Client: One lysine stands out at this site, lying on a target strand with several residues of the binder's CDR3 gathered around it. The target is the curli assembly protein CsgC from Oceanospirillales, possibly just one domain, and the binder is a nanobody.

Target sequence: MLLMTVLASSAIADELVVKPASTFEQLIVSVAYQGRKIHKARIIVRSENGLTIAEGETTRDGIARLNINSGHTLNISVKTPDGQEDEQVYMHLYQ

Starting nanobody: QVQLVESGGGSVQAGGSLRLSCAASGSTSSIIIMGWFRQAPGKEREGVAALITSDGDTYYANSVKGRFTVSLDNAKNTVYLQMNSLKPEDTALYYCAALVIYKRSSGSYNDFDYWGQGTQVTVSA

The two are predicted to dock like this:
């Protein structure tokens, strides 16, 4: 008897993947959907209290480069041209 | 999955040079950023250099700018850290790290997806 394992969390190919990374002077945000790098994804970075502190778009390599000149906990919002959305918290280290 | 193996560490006198290597294997086409980190005894691990694999852009911590160079050999899936003009303050265990596109972020600067075992660099006065 096969139990219904509802978790079906193997939908990796259907997920929007947003990868922020601190590179000393910049925040790098990489965006892929279904394994494809996403051009022109909109990135909005906010402080903990909701203030927008940077915004940009990904290039053809799926990467946005944003100047964030202070170490903070950030809210990063992403929207792709096809309407996929993600929001996450990221601890940015400025050096 | 990605595996990272560092090599090239050792002991050198101040002013000397070393070249570290980080050989990557596995799903290497999924790597978006290669980074070098270091940790000295009693200190937190800190970033040293980073390279974006799609266009080769490089970034350096202020303490190593002008002395260290990160580079990538795509044919060998190997990242190098050329360390020149070494100082005793560069003494640390050096780690290679990779950020891949298929894993979701864990939310922090130091949370790259895969890490090497580390290679020791010791710089004597």

Consultant: That is the target's Lys19. Nearby, CDR3 pairs backbones with the target's Met91, while CDR1 and CDR2 meet its Ile28 and CDR2 also reaches its Phe24 and Arg65. Numbering runs sequentially along each chain, without an antibody scheme. All structures and outcomes here are computed predictions, untested by experiment.

Client: Would the A50L mutant be a stronger or a weaker candidate for binding?

Consultant: Stronger, the prediction says. Ala50 in CDR2 only grazes the target's Thr23 and Phe24, whereas leucine packs against Ala21, Ser22 and Thr23, probably filling space that a methyl group leaves empty. The binder's Tyr59 gives up several contacts, but its Ile52, Ile101 and Phe112 each gain one. This becomes the best design so far, and each new swap is made on whichever design holds that place.

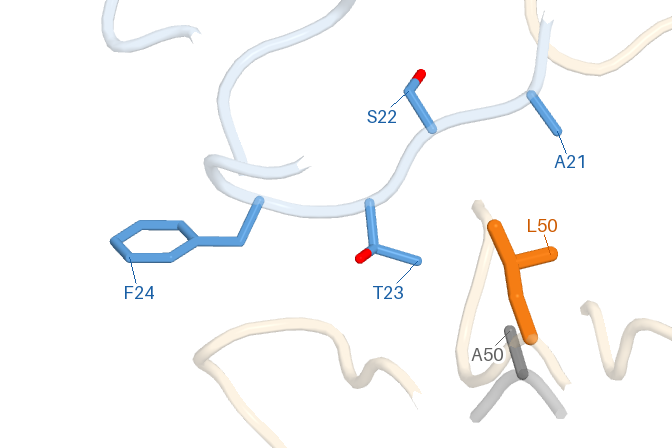
A50L beside target Ala21, Ser22, Thr23 and Phe24, with the old side chain gray, the new one orange and target residues blue. In every panel, a dashed line is a polar contact in that particular model; the text goes by what most predictions agree on, which may be fewer bonds.

Client: After Y109I, does binding go down?

Consultant: Yes, predicted binding falls. Tyr109 in CDR3 lightly touches a broad patch of the target, including Tyr90, Met91 and Leu93. Isoleucine packs on the last two, but the binder's Leu50 loses its hold on target Ala21 and Ser22. Closer local packing may come at the expense of the fit elsewhere, and tyrosine stays.

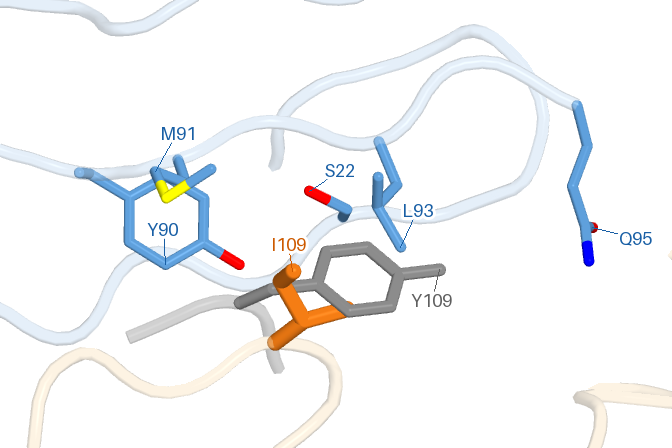
Y109I with target Ser22, Tyr90, Met91, Leu93 and Gln95.

Client: Is binding lower or higher after G107S?

Consultant: Neither; it is predicted to be essentially the same. Gly107 in CDR3 makes a backbone hydrogen bond with the target's Met91, and serine has no lasting contact. The binder's Arg104 also loses its bonds to the target, but its Tyr109 now packs on Met91, which may compensate. Glycine stays.

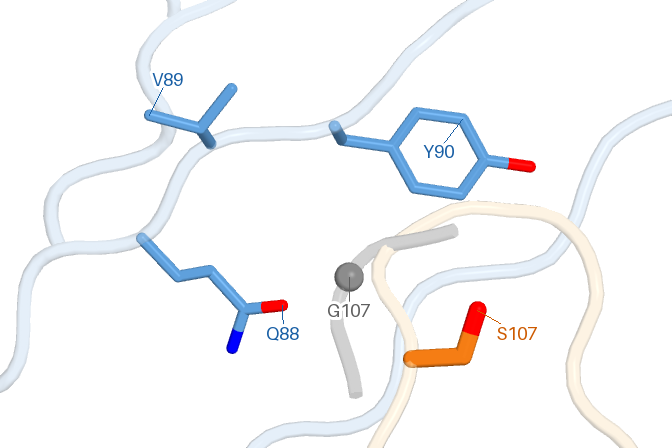
G107S near target Gln88, Val89 and Tyr90.

Client: Does I33D make a stronger or a weaker candidate?

Consultant: Far weaker, as modelled. Ile33 in CDR1 packs against the target's Ile28. With aspartate, the binder has no reliably predicted placement, so there are no new contacts to describe. A likely reason is the cost of stripping water from a charged group to put it against a hydrophobic side chain.

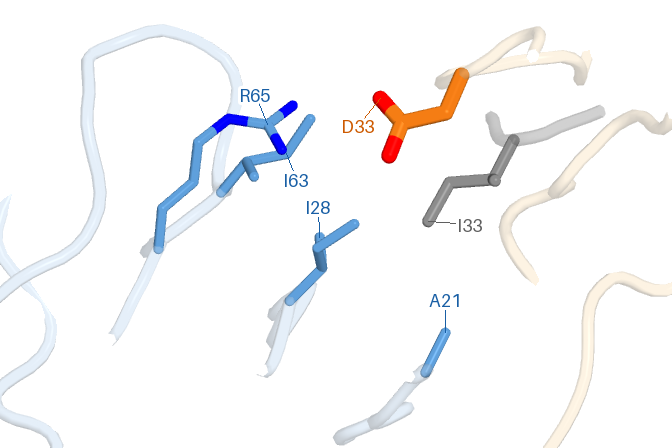
I33D with target Ala21, Ile28, Ile63 and Arg65.

Client: Does binding drop with K103W?

Consultant: Yes, the predicted drop is large. Both lysine and tryptophan at this CDR3 position hydrogen-bond to the target's Lys19 through the backbone. The neighbouring binder residue Arg104 loses its bonds to target Leu16 and Asp86, but that also happens with G107S at no evident cost. The contacts leave this result unexplained.

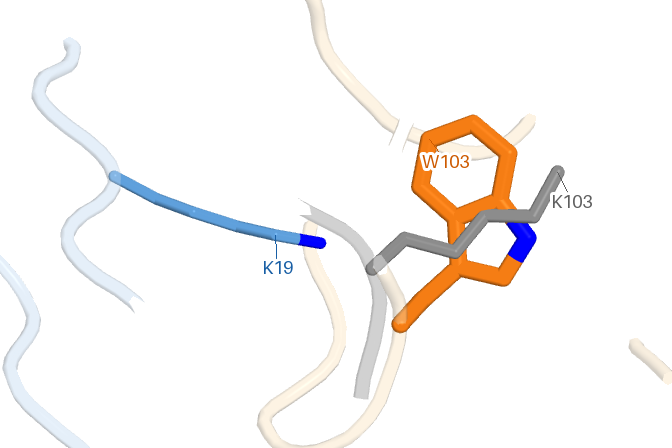
K103W beside target Lys19.

Client: Is binding lower or higher after F112Y?

Consultant: Higher, by prediction. Phe112 in CDR3 packs on the target's Ala21, while tyrosine makes no persistent target contact. The gains lie elsewhere: binder Ile32 packs on target Lys19, binder Lys65 forms a salt bridge with Glu25, and binder Ser105 hydrogen-bonds to Gln88. The added hydroxyl may therefore act indirectly, by changing how the loop sits. A50L/F112Y is now the best design so far.

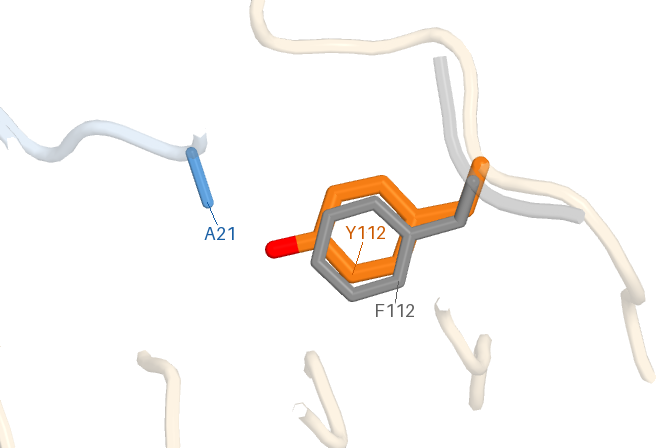
F112Y beside target Ala21.

Client: Would the D111G mutant be stronger or weaker?

Consultant: Neither; the predictions look equivalent. Asp111 in CDR3 has no stable target contact, and glycine just brushes the target's Pro20, Ala21 and Tyr90. The three contacts that came with F112Y disappear, while the binder's Phe37 and Gly47 meet target Thr23 and its Tyr59 meets Phe24. It looks like an even trade, and the swap is not kept.

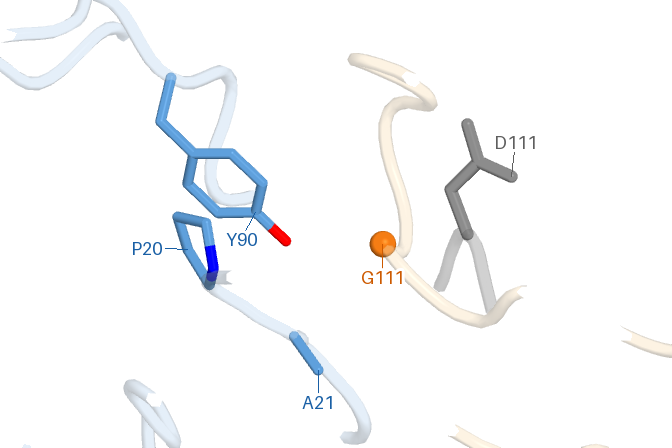
D111G near target Pro20, Ala21 and Tyr90, with the old binder laid onto the new pose.

Client: Does binding go down with D111N?

Consultant: No, it is expected to stay level. Asparagine, like aspartate, makes no regular contact with the target, although binder Ile33 gains packing on target Ala21 and binder Leu50 on Ile28. Together with the glycine mutant, this suggests that the charge here matters little. Aspartate remains.

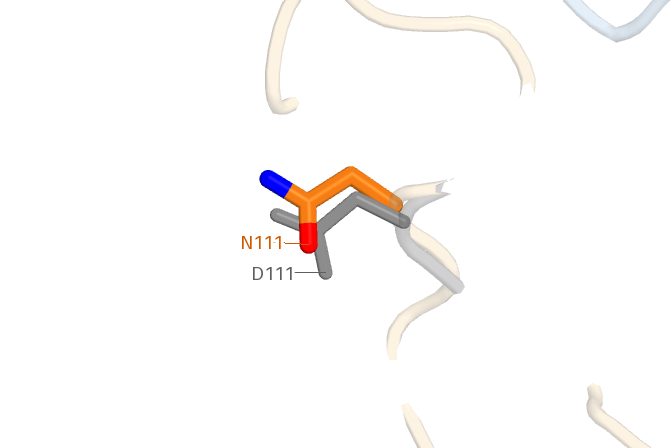
D111N, with no target residue close enough to be drawn.

Client: Is binding lower or higher after Y59Q?

Consultant: Much lower, in the prediction. Tyr59 in CDR2 packs on the target's Thr23 and Ile28. Glutamine hydrogen-bonds to Thr23, Gln26 and the backbone of Phe24 and Glu25, but leaves Ile28, and the contacts that came with F112Y vanish. Hydrogen bonds at an interface often just replace bonds to water, so they may be poor payment for a broad aromatic ring.

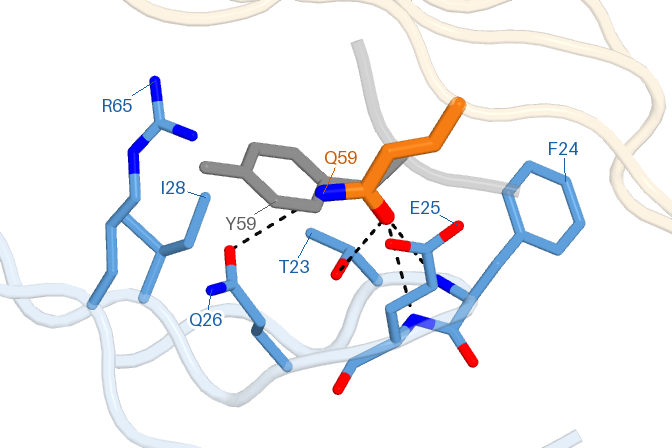
Y59Q with target Thr23, Phe24, Glu25, Gln26, Ile28 and Arg65.

Client: Would D57N give a stronger or a weaker candidate?

Consultant: A stronger one, according to the prediction. Asp57 in CDR2 forms a salt bridge with the target's Arg65, and asparagine keeps no regular contact, so the contacts alone do not explain the gain. The binder's Asp55 already pairs with that arginine and lies close to the target's Asp61, so removing a second carboxylate may ease a crowding of negative charge. A50L/F112Y/D57N becomes the best design so far.

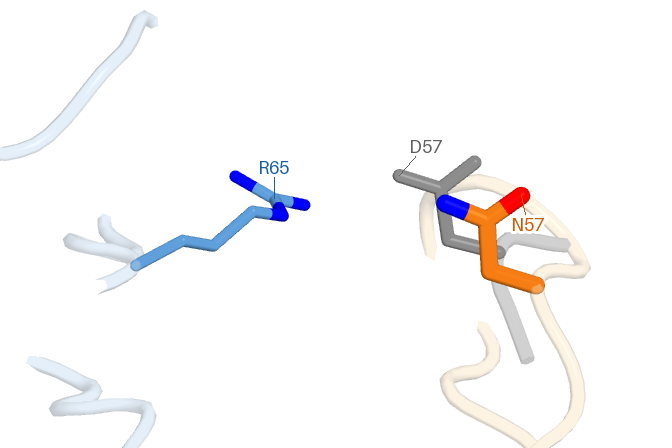
D57N beside target Arg65.

Client: After I101W, does binding fall?

Consultant: No, modelled binding holds level. Ile101 in CDR3 packs on the target's Ala32 and Lys37, and tryptophan on Ala32 and Gly35. There seems to be room for a larger hydrophobic side chain but no reward for it, and isoleucine stays.

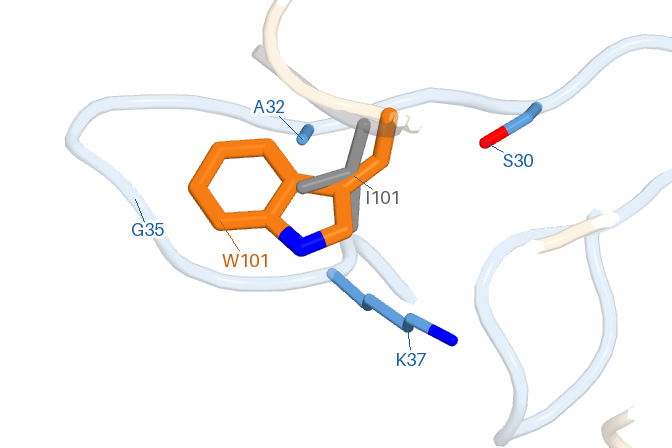
I101W with target Ser30, Ala32, Gly35 and Lys37.

Client: Is binding lower or higher with Y109L?

Consultant: Far lower, as computed. In the best design so far, Tyr109 hydrogen-bonds through its backbone to the target's Tyr90 and Met91 and packs on Leu93. Leucine only packs on Met91, and the binder's Asn62, Ser105 and Gly107 lose their hydrogen bonds to the target too. Since isoleucine also fares worse, the tyrosine side chain probably helps hold CDR3 along this target strand.

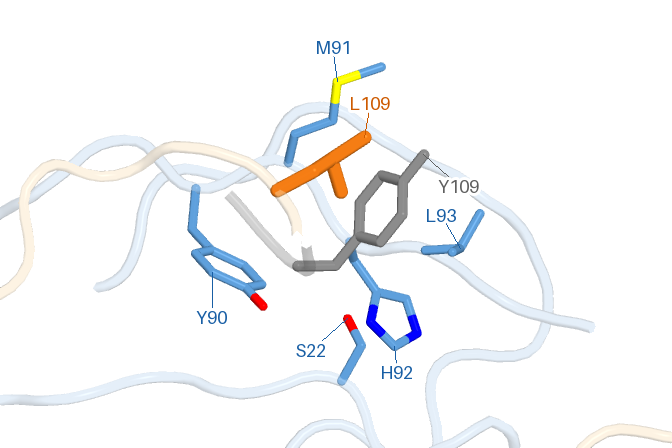
Y109L with target Ser22, Tyr90, Met91, His92 and Leu93.

Client: Would the S105V mutant be stronger or weaker?

Consultant: Weaker, the prediction suggests. Ser105 in CDR3 hydrogen-bonds to the target's Gln88. Valine has no hydroxyl and only skims the target's Lys19, so it appears to surrender a polar contact without gaining useful packing.

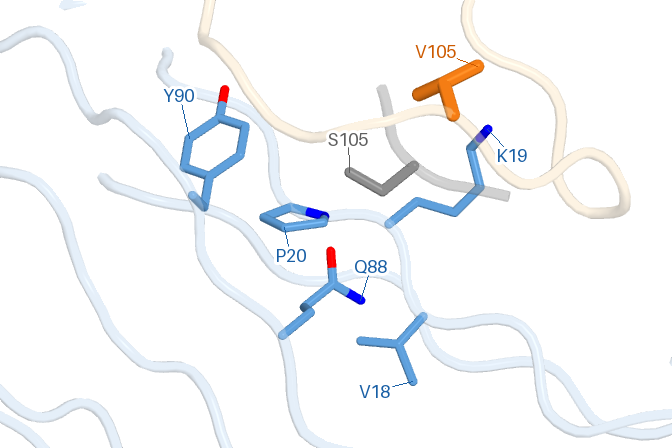
S105V with target Val18, Lys19, Pro20, Gln88 and Tyr90.

Client: Does binding go down after Y59E?

Consultant: Yes, it is predicted to fall sharply. Tyr59 here packs on the target's Thr23 and Glu25. Glutamate still touches both and adds hydrogen bonds to that loop, but puts a negative charge beside Glu25. Binder Ile33 also loses target Ile28, and binder Ser54 its hydrogen bond to Asp61. Repulsion may contribute, but neutral glutamine fares badly too, so losing the ring is the likelier common cause.

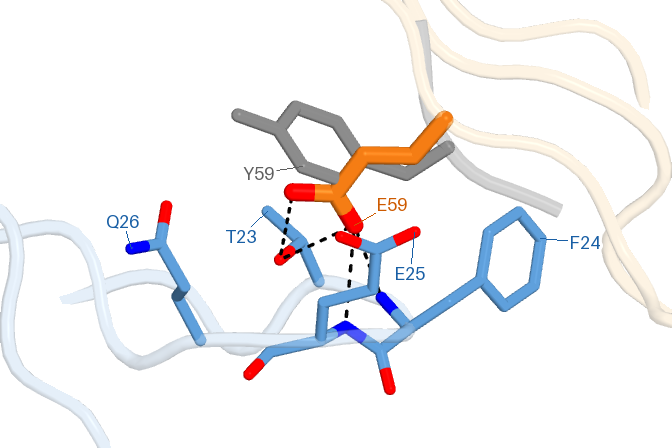
Y59E with target Thr23, Phe24, Glu25 and Gln26.

Client: Is binding lower or higher after R104K?

Consultant: Neither; the prediction is about the same. Arg104 in CDR3 makes only glancing contact with the target's Glu15, Val17 and Lys19. Lysine packs on Glu15 and forms a salt bridge with it, but such a pair may be worth little if water can reach it. Arginine stays.

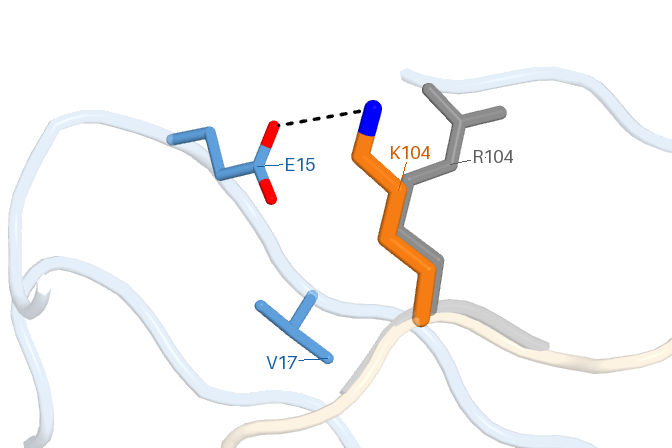
R104K near target Glu15 and Val17.

Client: Would I32L make a stronger or a weaker candidate?

Consultant: Neither; it is predicted to be equivalent. Ile32 in CDR1 packs on the target's Lys19 and Ser30. Leucine keeps Ser30 and exchanges Lys19 for Ile63, apparently a fair substitute, even though the salt bridge from binder Lys65 to target Glu25 goes. The swap is not carried forward.

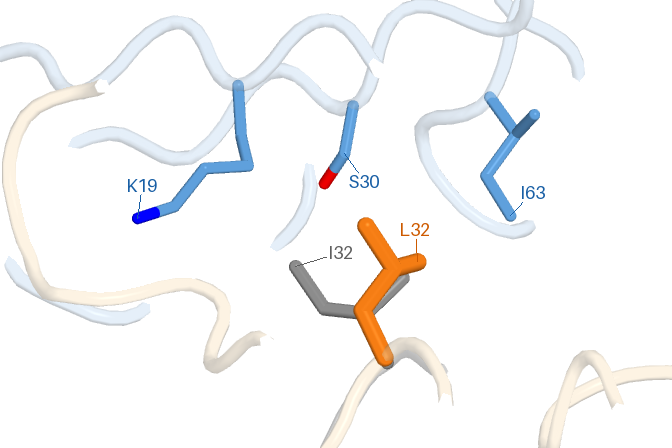
I32L with target Lys19, Ser30 and Ile63.

Client: Does binding decline with I32V?

Consultant: Yes, predicted binding declines. Valine keeps the target's Ser30 but loses Lys19 without picking up Ile63. It is one carbon smaller than isoleucine or leucine, which suggests that this position needs enough bulk to reach a second partner.

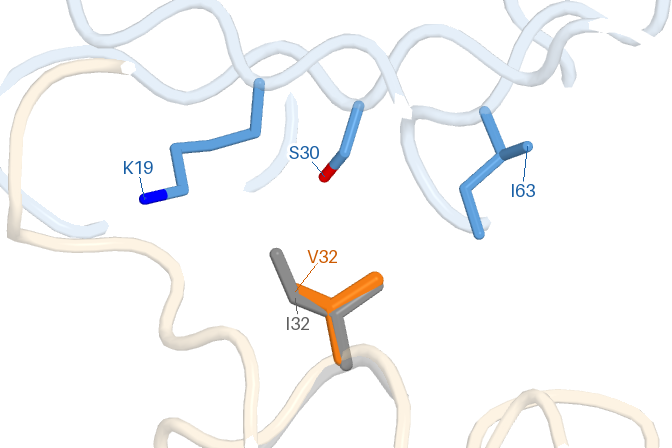
I32V with target Lys19, Ser30 and Ile63.

Client: Is binding lower or higher after D55N?

Consultant: Much lower, by prediction. Asp55 in CDR2 forms a salt bridge with the target's Arg65 despite sitting near the target's negatively charged Asp61. Asparagine hardly touches either. With Asn57 already in place, this swap removes the arginine's remaining charged partner on the binder, which probably costs more than relieving the repulsion saves.

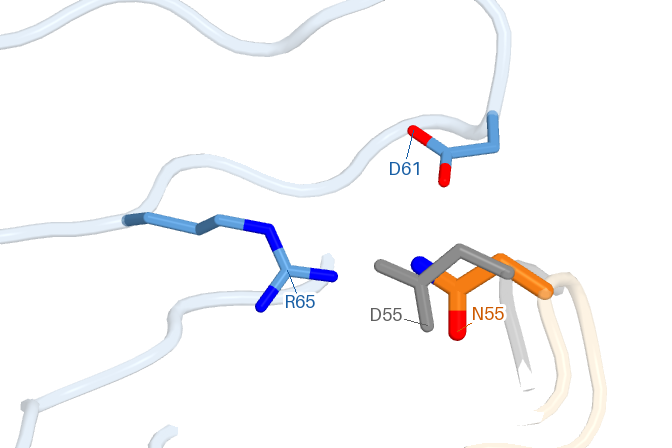
D55N with target Asp61 and Arg65.

Client: Which design comes out best overall?

Consultant: A50L/D57N/F112Y. It is predicted to bind far better than the starting nanobody, and its interface is modelled with confidence.

Its sequence is: QVQLVESGGGSVQAGGSLRLSCAASGSTSSIIIMGWFRQAPGKEREGVALLITSDGNTYYANSVKGRFTVSLDNAKNTVYLQMNSLKPEDTALYYCAALVIYKRSSGSYNDYDYWGQGTQVTVSA

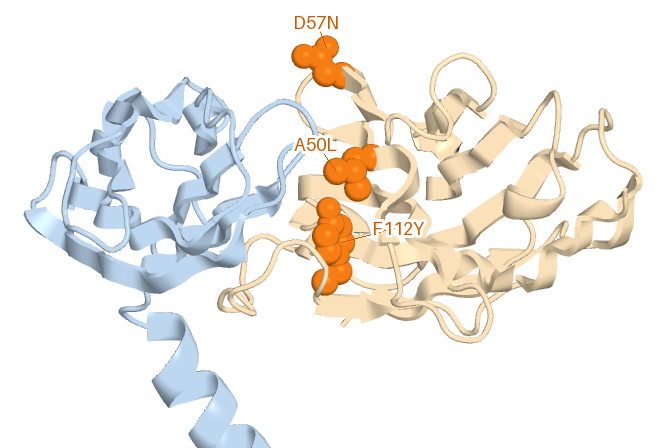
The whole final complex, with the target pale blue, the binder pale orange and the side chains that differ from the start as orange spheres.

Client: So what does this target want from a binder?

Consultant: The predictions favor hydrophobic packing in the CDR1 and CDR2 region: Ile33 against target Ile28, Leu50 against Thr23 and Phe24, and isoleucine or leucine at binder position 32 against Ser30. They favor tyrosine at binder position 59, along the target's Thr23 to Glu25, and at 109, where CDR3 pairs with Met91 and covers Leu93. Tyr112 is preferred to phenylalanine, apparently for indirect reasons.

Among polar contacts, they favor one carboxylate facing target Arg65, from Asp55, with neutral Asn57 nearby, and the Ser105 hydroxyl for target Gln88. Target Lys19 is held by binder Leu99, Asp113 and the backbones of Val100 and Lys103, though of these only Lys103 is varied here. Binder positions 101, 104, 107 and 111 tolerate the swaps tried, without predicted gain.

The swaps to avoid, on these predictions, are aspartate at 33, valine at 32 or 105, tryptophan at 103, neutralizing Asp55, and trading Tyr59 for a polar chain or Tyr109 for an aliphatic one, even when the replacement offers new contacts.